Biochemist: The surface of this putative gamma-glutamylcyclotransferase from Desulfobacterales mixes greasy and aromatic side chains with charged ones. How does a helical minibinder cover the first kind without stranding the second away from water?

The target is: MNIFAYGTLWIPDVMYAVTAREFRFKNAILRGYARFTVKGESYPGIIPVTDAVTEGIIYFDVDELSLERLDAFEGDLYQRKPVRVETKEREIQDAEAYVVKPKFRDHLSSSDWNMKEFDQKHLKAFLETYQGFQKNL

The starting binder is: SLKEIIDKEIEKTFEKLLKEAKEKKKEALKELKKKIKEIKKTYGKEEAKEKIKELKEKFDKEFKEFFLQKIAEFFKAKKKLRVLQLELEQ

Co-folded model of the target and the binder:
Amino acid sequence: MNIFAYGTLWIPDVMYAVTAREFRFKNAILRGYARFTVKGESYPGIIPVTDAVTEGIIYFDVDELSLERLDAFEGDLYQRKPVRVETKEREIQDAEAYVVKPKFRDHLSSSDWNMKEFDQKHLKAFLETYQGFQKNL
Amino acid sequence: SLKEIIDKEIEKTFEKLLKEAKEKKKEALKELKKKIKEIKKTYGKEEAKEKIKELKEKFDKEFKEFFLQKIAEFFKAKKKLRVLQLELEQ
């Protein structure tokens, strides 16, 4: 199964942390979906919007165990849905993407999301711990 | 407010997971030190040097995996708490 990621999972280290696997990936775009920041959060969701375009990454050949781990990681805010994405090489690929459930659509802000908005405070504290380990290795 | 309660739970979860990462760091470095000492007792200087290099690479890989899992656990827990907030605000 191919997975299109547009937010947290767009970071390969996060994908590895969730699945314990590395996957081939390419940059891709998803047409017909718009991405918005979840209100009060540093991560996004997508919903269907005519003529919208969302950029991201397609991960290839994601195995069933990894899909189970990804579903658990994304949780109840999202449902995984079939989509078609276009790679930078203009190749059309079938994939699935995590789309915000209809009952939670009102929790999306009117603003797009970008990678720079990802949780900097908490992530920084974790990264400092790892850097300290490397210095003492 | 509900948001303030949820925010406090998120911070509590963050502190717990960060503490676990710091404790694993301390434990891993202590075990590494012990194993380096045994290698130096067992092998000649040049062979010990190579084995210590390999051991450090193994410990770095294992700690990185543990560490990334703690980051994933935090973000998963944060998402879960925000969904709860949304459900209770309805």

Structural biologist: Each trial tests substitutions against the baseline, the best binder so far. All structures and binding effects here are computed, not measured.

Biochemist: Tell me what Lys25Met + Ile71Phe + Ala72Val does to affinity.

Structural biologist: Raises it greatly, by prediction, making this the baseline. On the binder's second helix, Phe71 keeps isoleucine's contacts with target Leu123 and Phe126 and adds Phe118, Asp119 and His122. Val72 reaches beyond target Ala17 to Val18 and Phe73. On the first helix, Met25 stays against target Phe133. More buried hydrophobic surface probably helps, though the credit is shared.

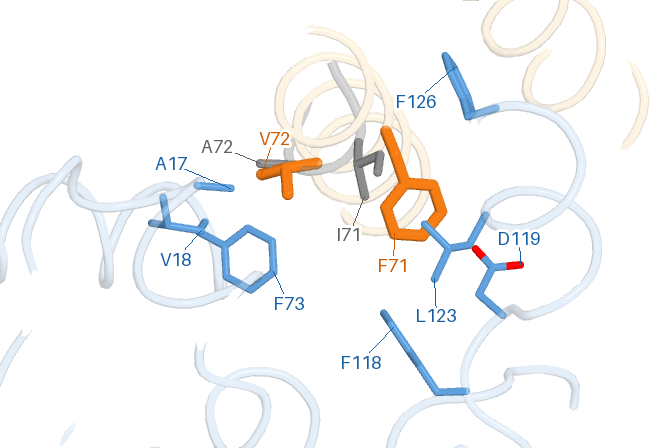
Ile71Phe + Ala72Val near target Val18, Phe73 and Phe118, with old side chains gray, new ones orange and target residues blue. Only one of the repeated predictions is pictured each time, with dashes for its possible hydrogen bonds; the text counts only contacts that most of the models share.

Biochemist: Suppose someone swaps in Phe67Ile + Phe71Met + Lys76Ala. An upgrade?

Structural biologist: No, a predicted downgrade. Ile67 keeps its neighbors, but Met71 retains only target Leu123 and Phe126, and Ala76 largely withdraws from target Ala72 and Phe73. Thinner coverage may explain it.

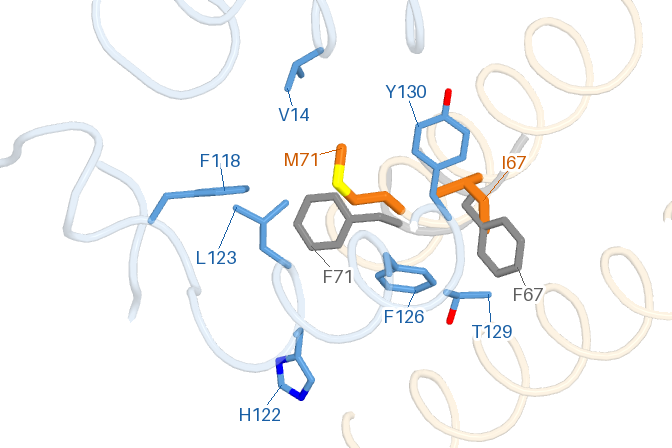
Phe71Met + Phe67Ile near target Phe118, Phe126 and Tyr130.

Biochemist: In which direction does Leu17Ala + Lys26Arg push binding?

Structural biologist: Nowhere much in the model, so the baseline stays. Binder position 17 only grazes target Phe126 either way, and arginine rests against target Phe133 as lysine does.

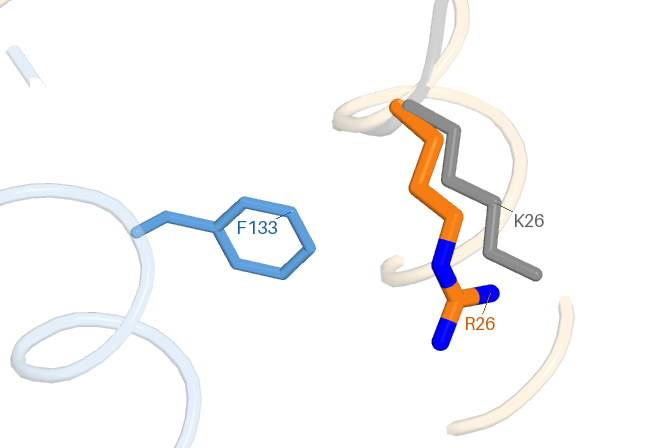
Lys26Arg beside target Phe133.

Biochemist: Describe the binding consequence of Glu11His + Lys56Met + Phe63Glu.

Structural biologist: Improvement, as predicted, and a new baseline. The contacts don't explain it well. His11 loses glutamate's hydrogen bond to target His122, Met56 has no lasting partner, and Glu63 lies against target Tyr130 as phenylalanine does. Elsewhere, binder Gln69 gains a hydrogen bond to the backbone of target Ala17.

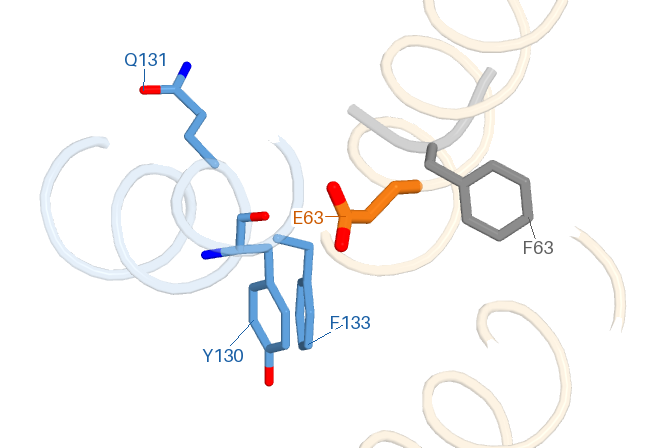
Phe63Glu near target Tyr130, Gln131 and Phe133.

Biochemist: What does Asp60Ser + Glu63Met + Leu86Ile do to affinity?

Structural biologist: Lowers it, the prediction says. Ser60 gives up only a glancing contact, and Ile86 still meets target Phe104 and His107. However, Met63 leaves target Tyr130 and the binder's Gln69 hydrogen bond disappears, either of which could matter.

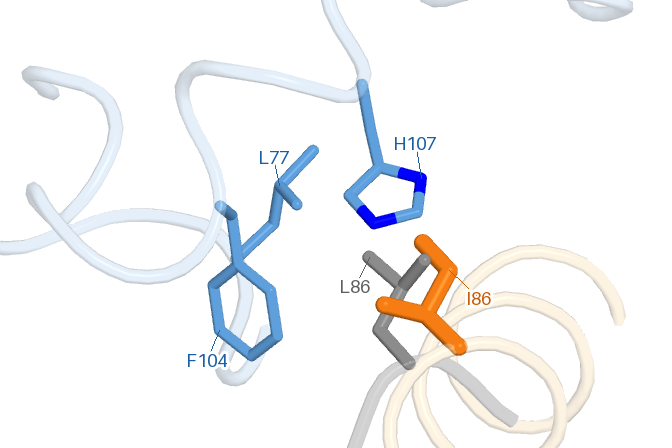
Leu86Ile near target Leu77, Phe104 and His107.

Biochemist: Would Asp60Ser + Phe67Val + Phe74Tyr be an upgrade?

Structural biologist: No, more of a wash in the model, and it isn't kept. Val67 meets target Phe126, Leu127 and Tyr130 just as phenylalanine does, suggesting the ring is dispensable. Tyr74 picks up target Phe126, while Ser60 remains marginal.

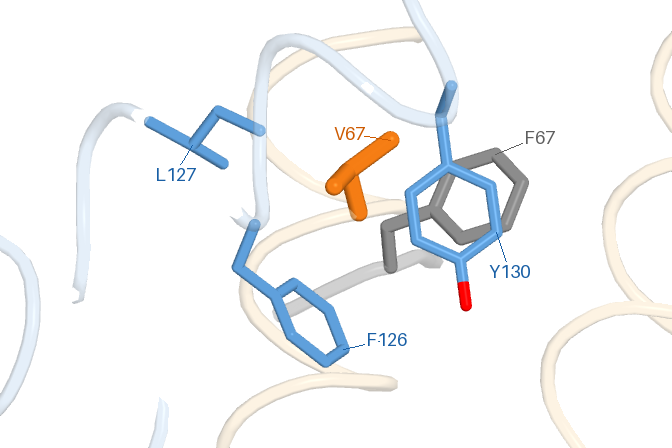
Phe67Val near target Phe126, Leu127 and Tyr130.

Biochemist: Which way does Met56Tyr + Leu68Ser + Lys78Ile push binding?

Structural biologist: Steeply downward, by prediction. Leu68 nestles against target Asp13 and Leu123, whereas little serine hardly reaches the surface. Ile78 trades a salt bridge with target Glu41 for contact with Tyr43. Both losses could hurt; position 56 stays disengaged.

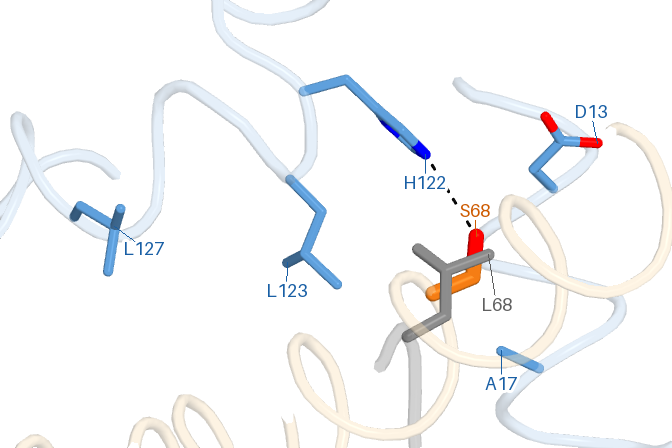
Leu68Ser near target Asp13, Ala17 and Leu123.

Biochemist: A verdict on Phe67Val + Leu68Phe?

Structural biologist: Improvement, as modelled, and it becomes the baseline. Phe68 keeps leucine's partners and adds target Val14 and Leu127. Val67 lets go of target Phe126 but retains Leu127 and Tyr130, and the backbone of binder Leu18 gains a hydrogen bond to Tyr130. The larger ring plausibly fills a hydrophobic hollow, though it isn't tested alone.

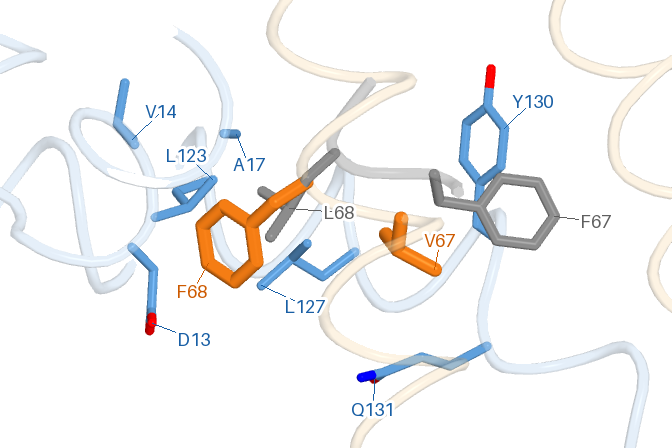
Leu68Phe + Phe67Val near target Val14, Leu123, Leu127 and Tyr130.

Biochemist: Tell me what Leu29Met + Arg82Met + Gln90Glu does to affinity.

Structural biologist: Lowers the predicted affinity. Met82 touches target Val38, Tyr43 and Leu77 but forfeits arginine's salt bridge to Glu41. Glu90 loses a hydrogen bond to the backbone of target Lys103, and Met29 drops target Gln134. Added greasy contact apparently fails to repay those losses.

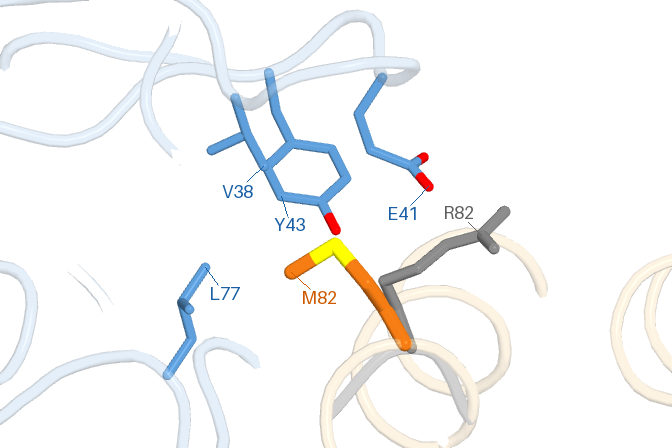
Arg82Met near target Val38, Glu41, Tyr43 and Leu77.

Biochemist: Suppose someone swaps in Lys22Arg + Phe75Ile. Is that an upgrade?

Structural biologist: No, a large predicted downgrade. Phe75 sits among target Tyr43, Phe73 and Phe118, while isoleucine reaches only Phe73. Arg22 leaves target Phe133 to hydrogen-bond with the Thr129 backbone. I suspect the aromatic cluster needs a ring to fill it.

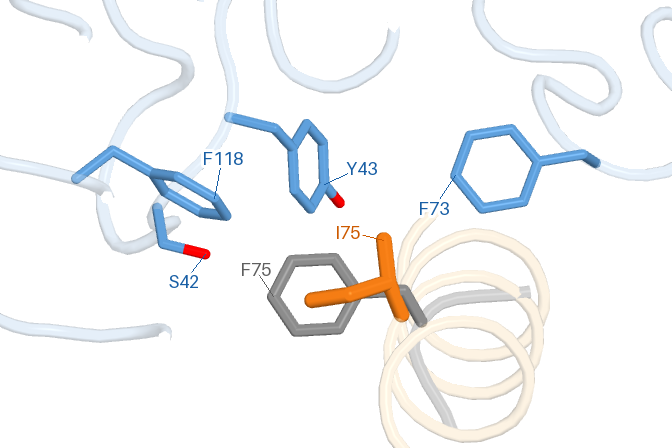
Phe75Ile near target Tyr43, Phe73 and Phe118.

Biochemist: In which direction does Leu29Lys + Phe68Ser + Glu87Leu push binding?

Structural biologist: Far downward in the model. Ser68 abandons target Val14, Leu123 and Leu127, and Lys29 loses target Leu137. Leu87 meets target Phe104 as glutamate does. Serine at 68 again accompanies a large loss, consistent with a need for hydrophobic bulk.

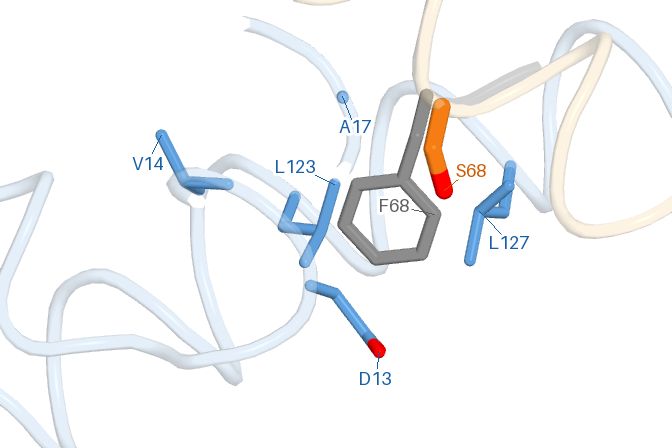
Phe68Ser near target Val14, Leu123 and Leu127.

Biochemist: Sum up Ala21Leu + Gln69Val.

Structural biologist: Decline, predicted to be large. Ala21 fits against target Tyr130 and Phe133, but leucine keeps only Tyr130, perhaps because the space is tight. Val69 still touches target Ala17, yet lacks the amide that hydrogen-bonds to its backbone.

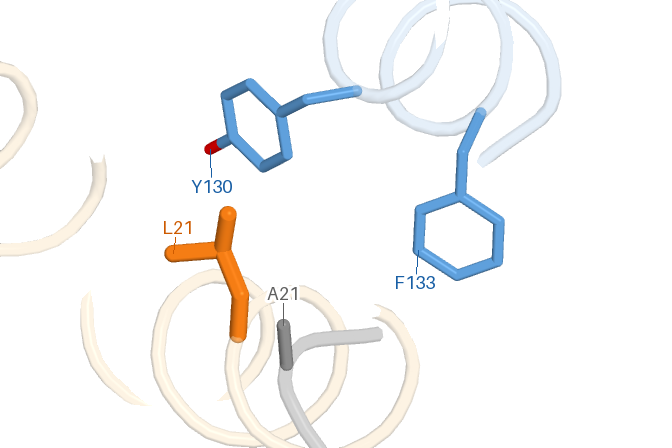
Ala21Leu beside target Tyr130 and Phe133.

Biochemist: What does Phe71Trp + Phe75Glu + Leu86Gln do to affinity?

Structural biologist: Lowers it sharply, by prediction. Trp71 adds target Thr8 and Phe73, but Glu75 gives up the aromatic cluster and puts negative charge near target Glu41, probably causing repulsion. Gln86 loses target Phe104 and His107. Tryptophan's own effect can't be separated out.

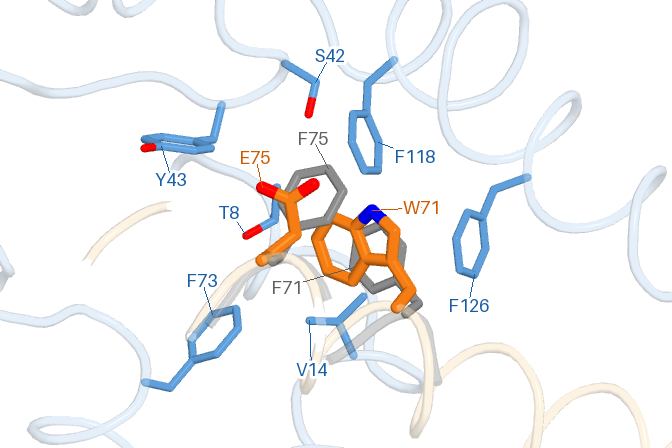
Phe71Trp + Phe75Glu near target Thr8, Tyr43, Phe73 and Phe118.

Biochemist: Would swapping in Phe75Leu + Lys76Glu be an upgrade?

Structural biologist: No, the model expects a downgrade. Glu76 keeps lysine's contacts with target Ala72 and Phe73. Leu75 touches target Thr8 and Phe73 but misses Tyr43 and Phe118, so hydrophobicity alone seems insufficient there.

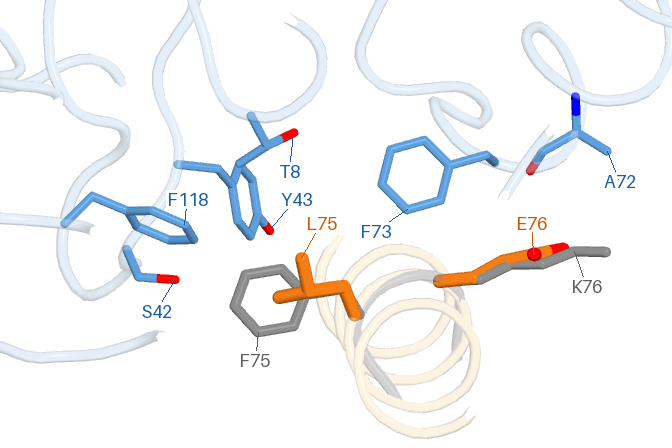
Phe75Leu + Lys76Glu near target Tyr43, Ala72, Phe73 and Phe118.

Biochemist: Which way does Leu18Pro + Lys70Arg + Val72Phe push binding?

Structural biologist: Far downward, by prediction, and the binder cannot be placed reliably, so the new contacts are unknown. Proline could disrupt the first helix where Leu18 meets target Thr129, Tyr130 and Phe133. Phenylalanine might overfill valine's spot by target Ala17, Val18 and Phe73. Arg70 is the mildest change chemically.

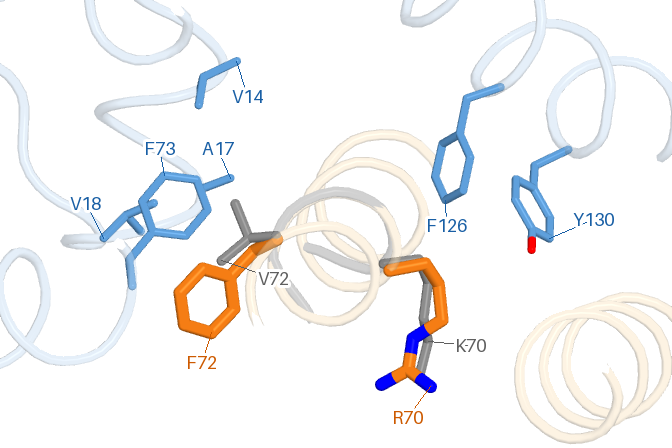
Val72Phe + Lys70Arg near target Val18, Phe73, Phe126 and Tyr130.

Biochemist: Describe Lys22Arg + Lys78Leu + Leu86Arg.

Structural biologist: Decline, and a steep one as computed. Leu78 cannot form lysine's salt bridge to target Glu41, Arg86 keeps target His107 but loses Phe104, and Arg22 again leaves target Phe133. Any of them could contribute.

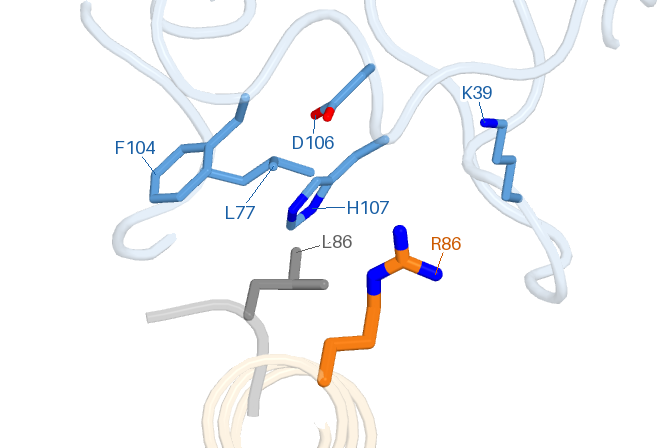
Leu86Arg near target Phe104 and His107.

Biochemist: Tell me what Leu29Ile + Phe68Arg + Lys79Ile does to affinity.

Structural biologist: Lowers it greatly in the prediction, with no trustworthy bound arrangement. Judging from the baseline, Arg68 would bring charge into a mostly hydrophobic hollow. Ile79 would forfeit lysine's salt bridge to target Glu74 and hydrogen bond to the Phe73 backbone. Ile29 changes the shape facing target Leu137.

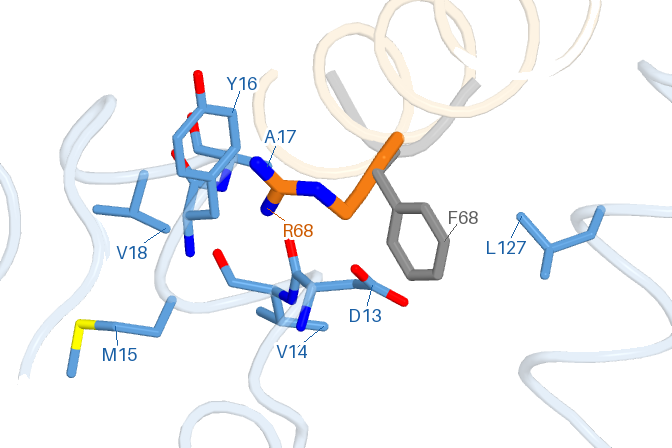
Phe68Arg, laid onto the baseline's pose, near target Asp13, Val14 and Leu127.

Biochemist: Which design is best overall?

Structural biologist: The one from the eighth trial, carrying Glu11His + Lys25Met + Lys56Met + Phe63Glu + Phe67Val + Leu68Phe + Ile71Phe + Ala72Val. It is predicted to bind far better than the start, with a confidently modelled interface.

Its sequence is: SLKEIIDKEIHKTFEKLLKEAKEKMKEALKELKKKIKEIKKTYGKEEAKEKIKELMEKFDKEEKEFVFQKFVEFFKAKKKLRVLQLELEQ

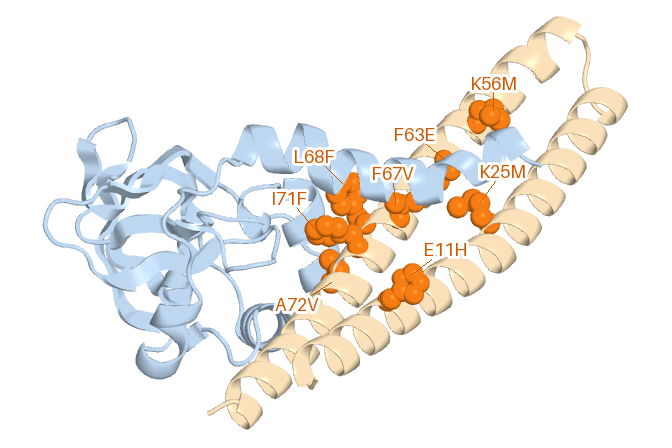
The whole final complex, with the target pale blue, the binder pale orange and side chains that differ from the start as orange spheres.

Biochemist: So what does this target want from a binder?

Structural biologist: The predictions favor a core of binder phenylalanines: 68 against target Val14, Leu123 and Leu127, 71 against Phe118 and Phe126, and 75 among Tyr43, Phe73 and Phe118. Valine suffices at binder positions 67 and 72. The binder's Leu18 and small Ala21 cover target Tyr130 and Phe133, while its Leu29 and Leu86 hold the ends.

Around that core, they favor polar partners: binder Lys78 and Arg82 for target Glu41, Lys79 for target Glu74, and Gln69 for the target's Ala17 backbone. They disfavor shrinking or charging the core rings, trading those polar links for grease, crowding position 21 and putting proline in the first helix. Since the substitutions come in groups, each individual preference remains an inference.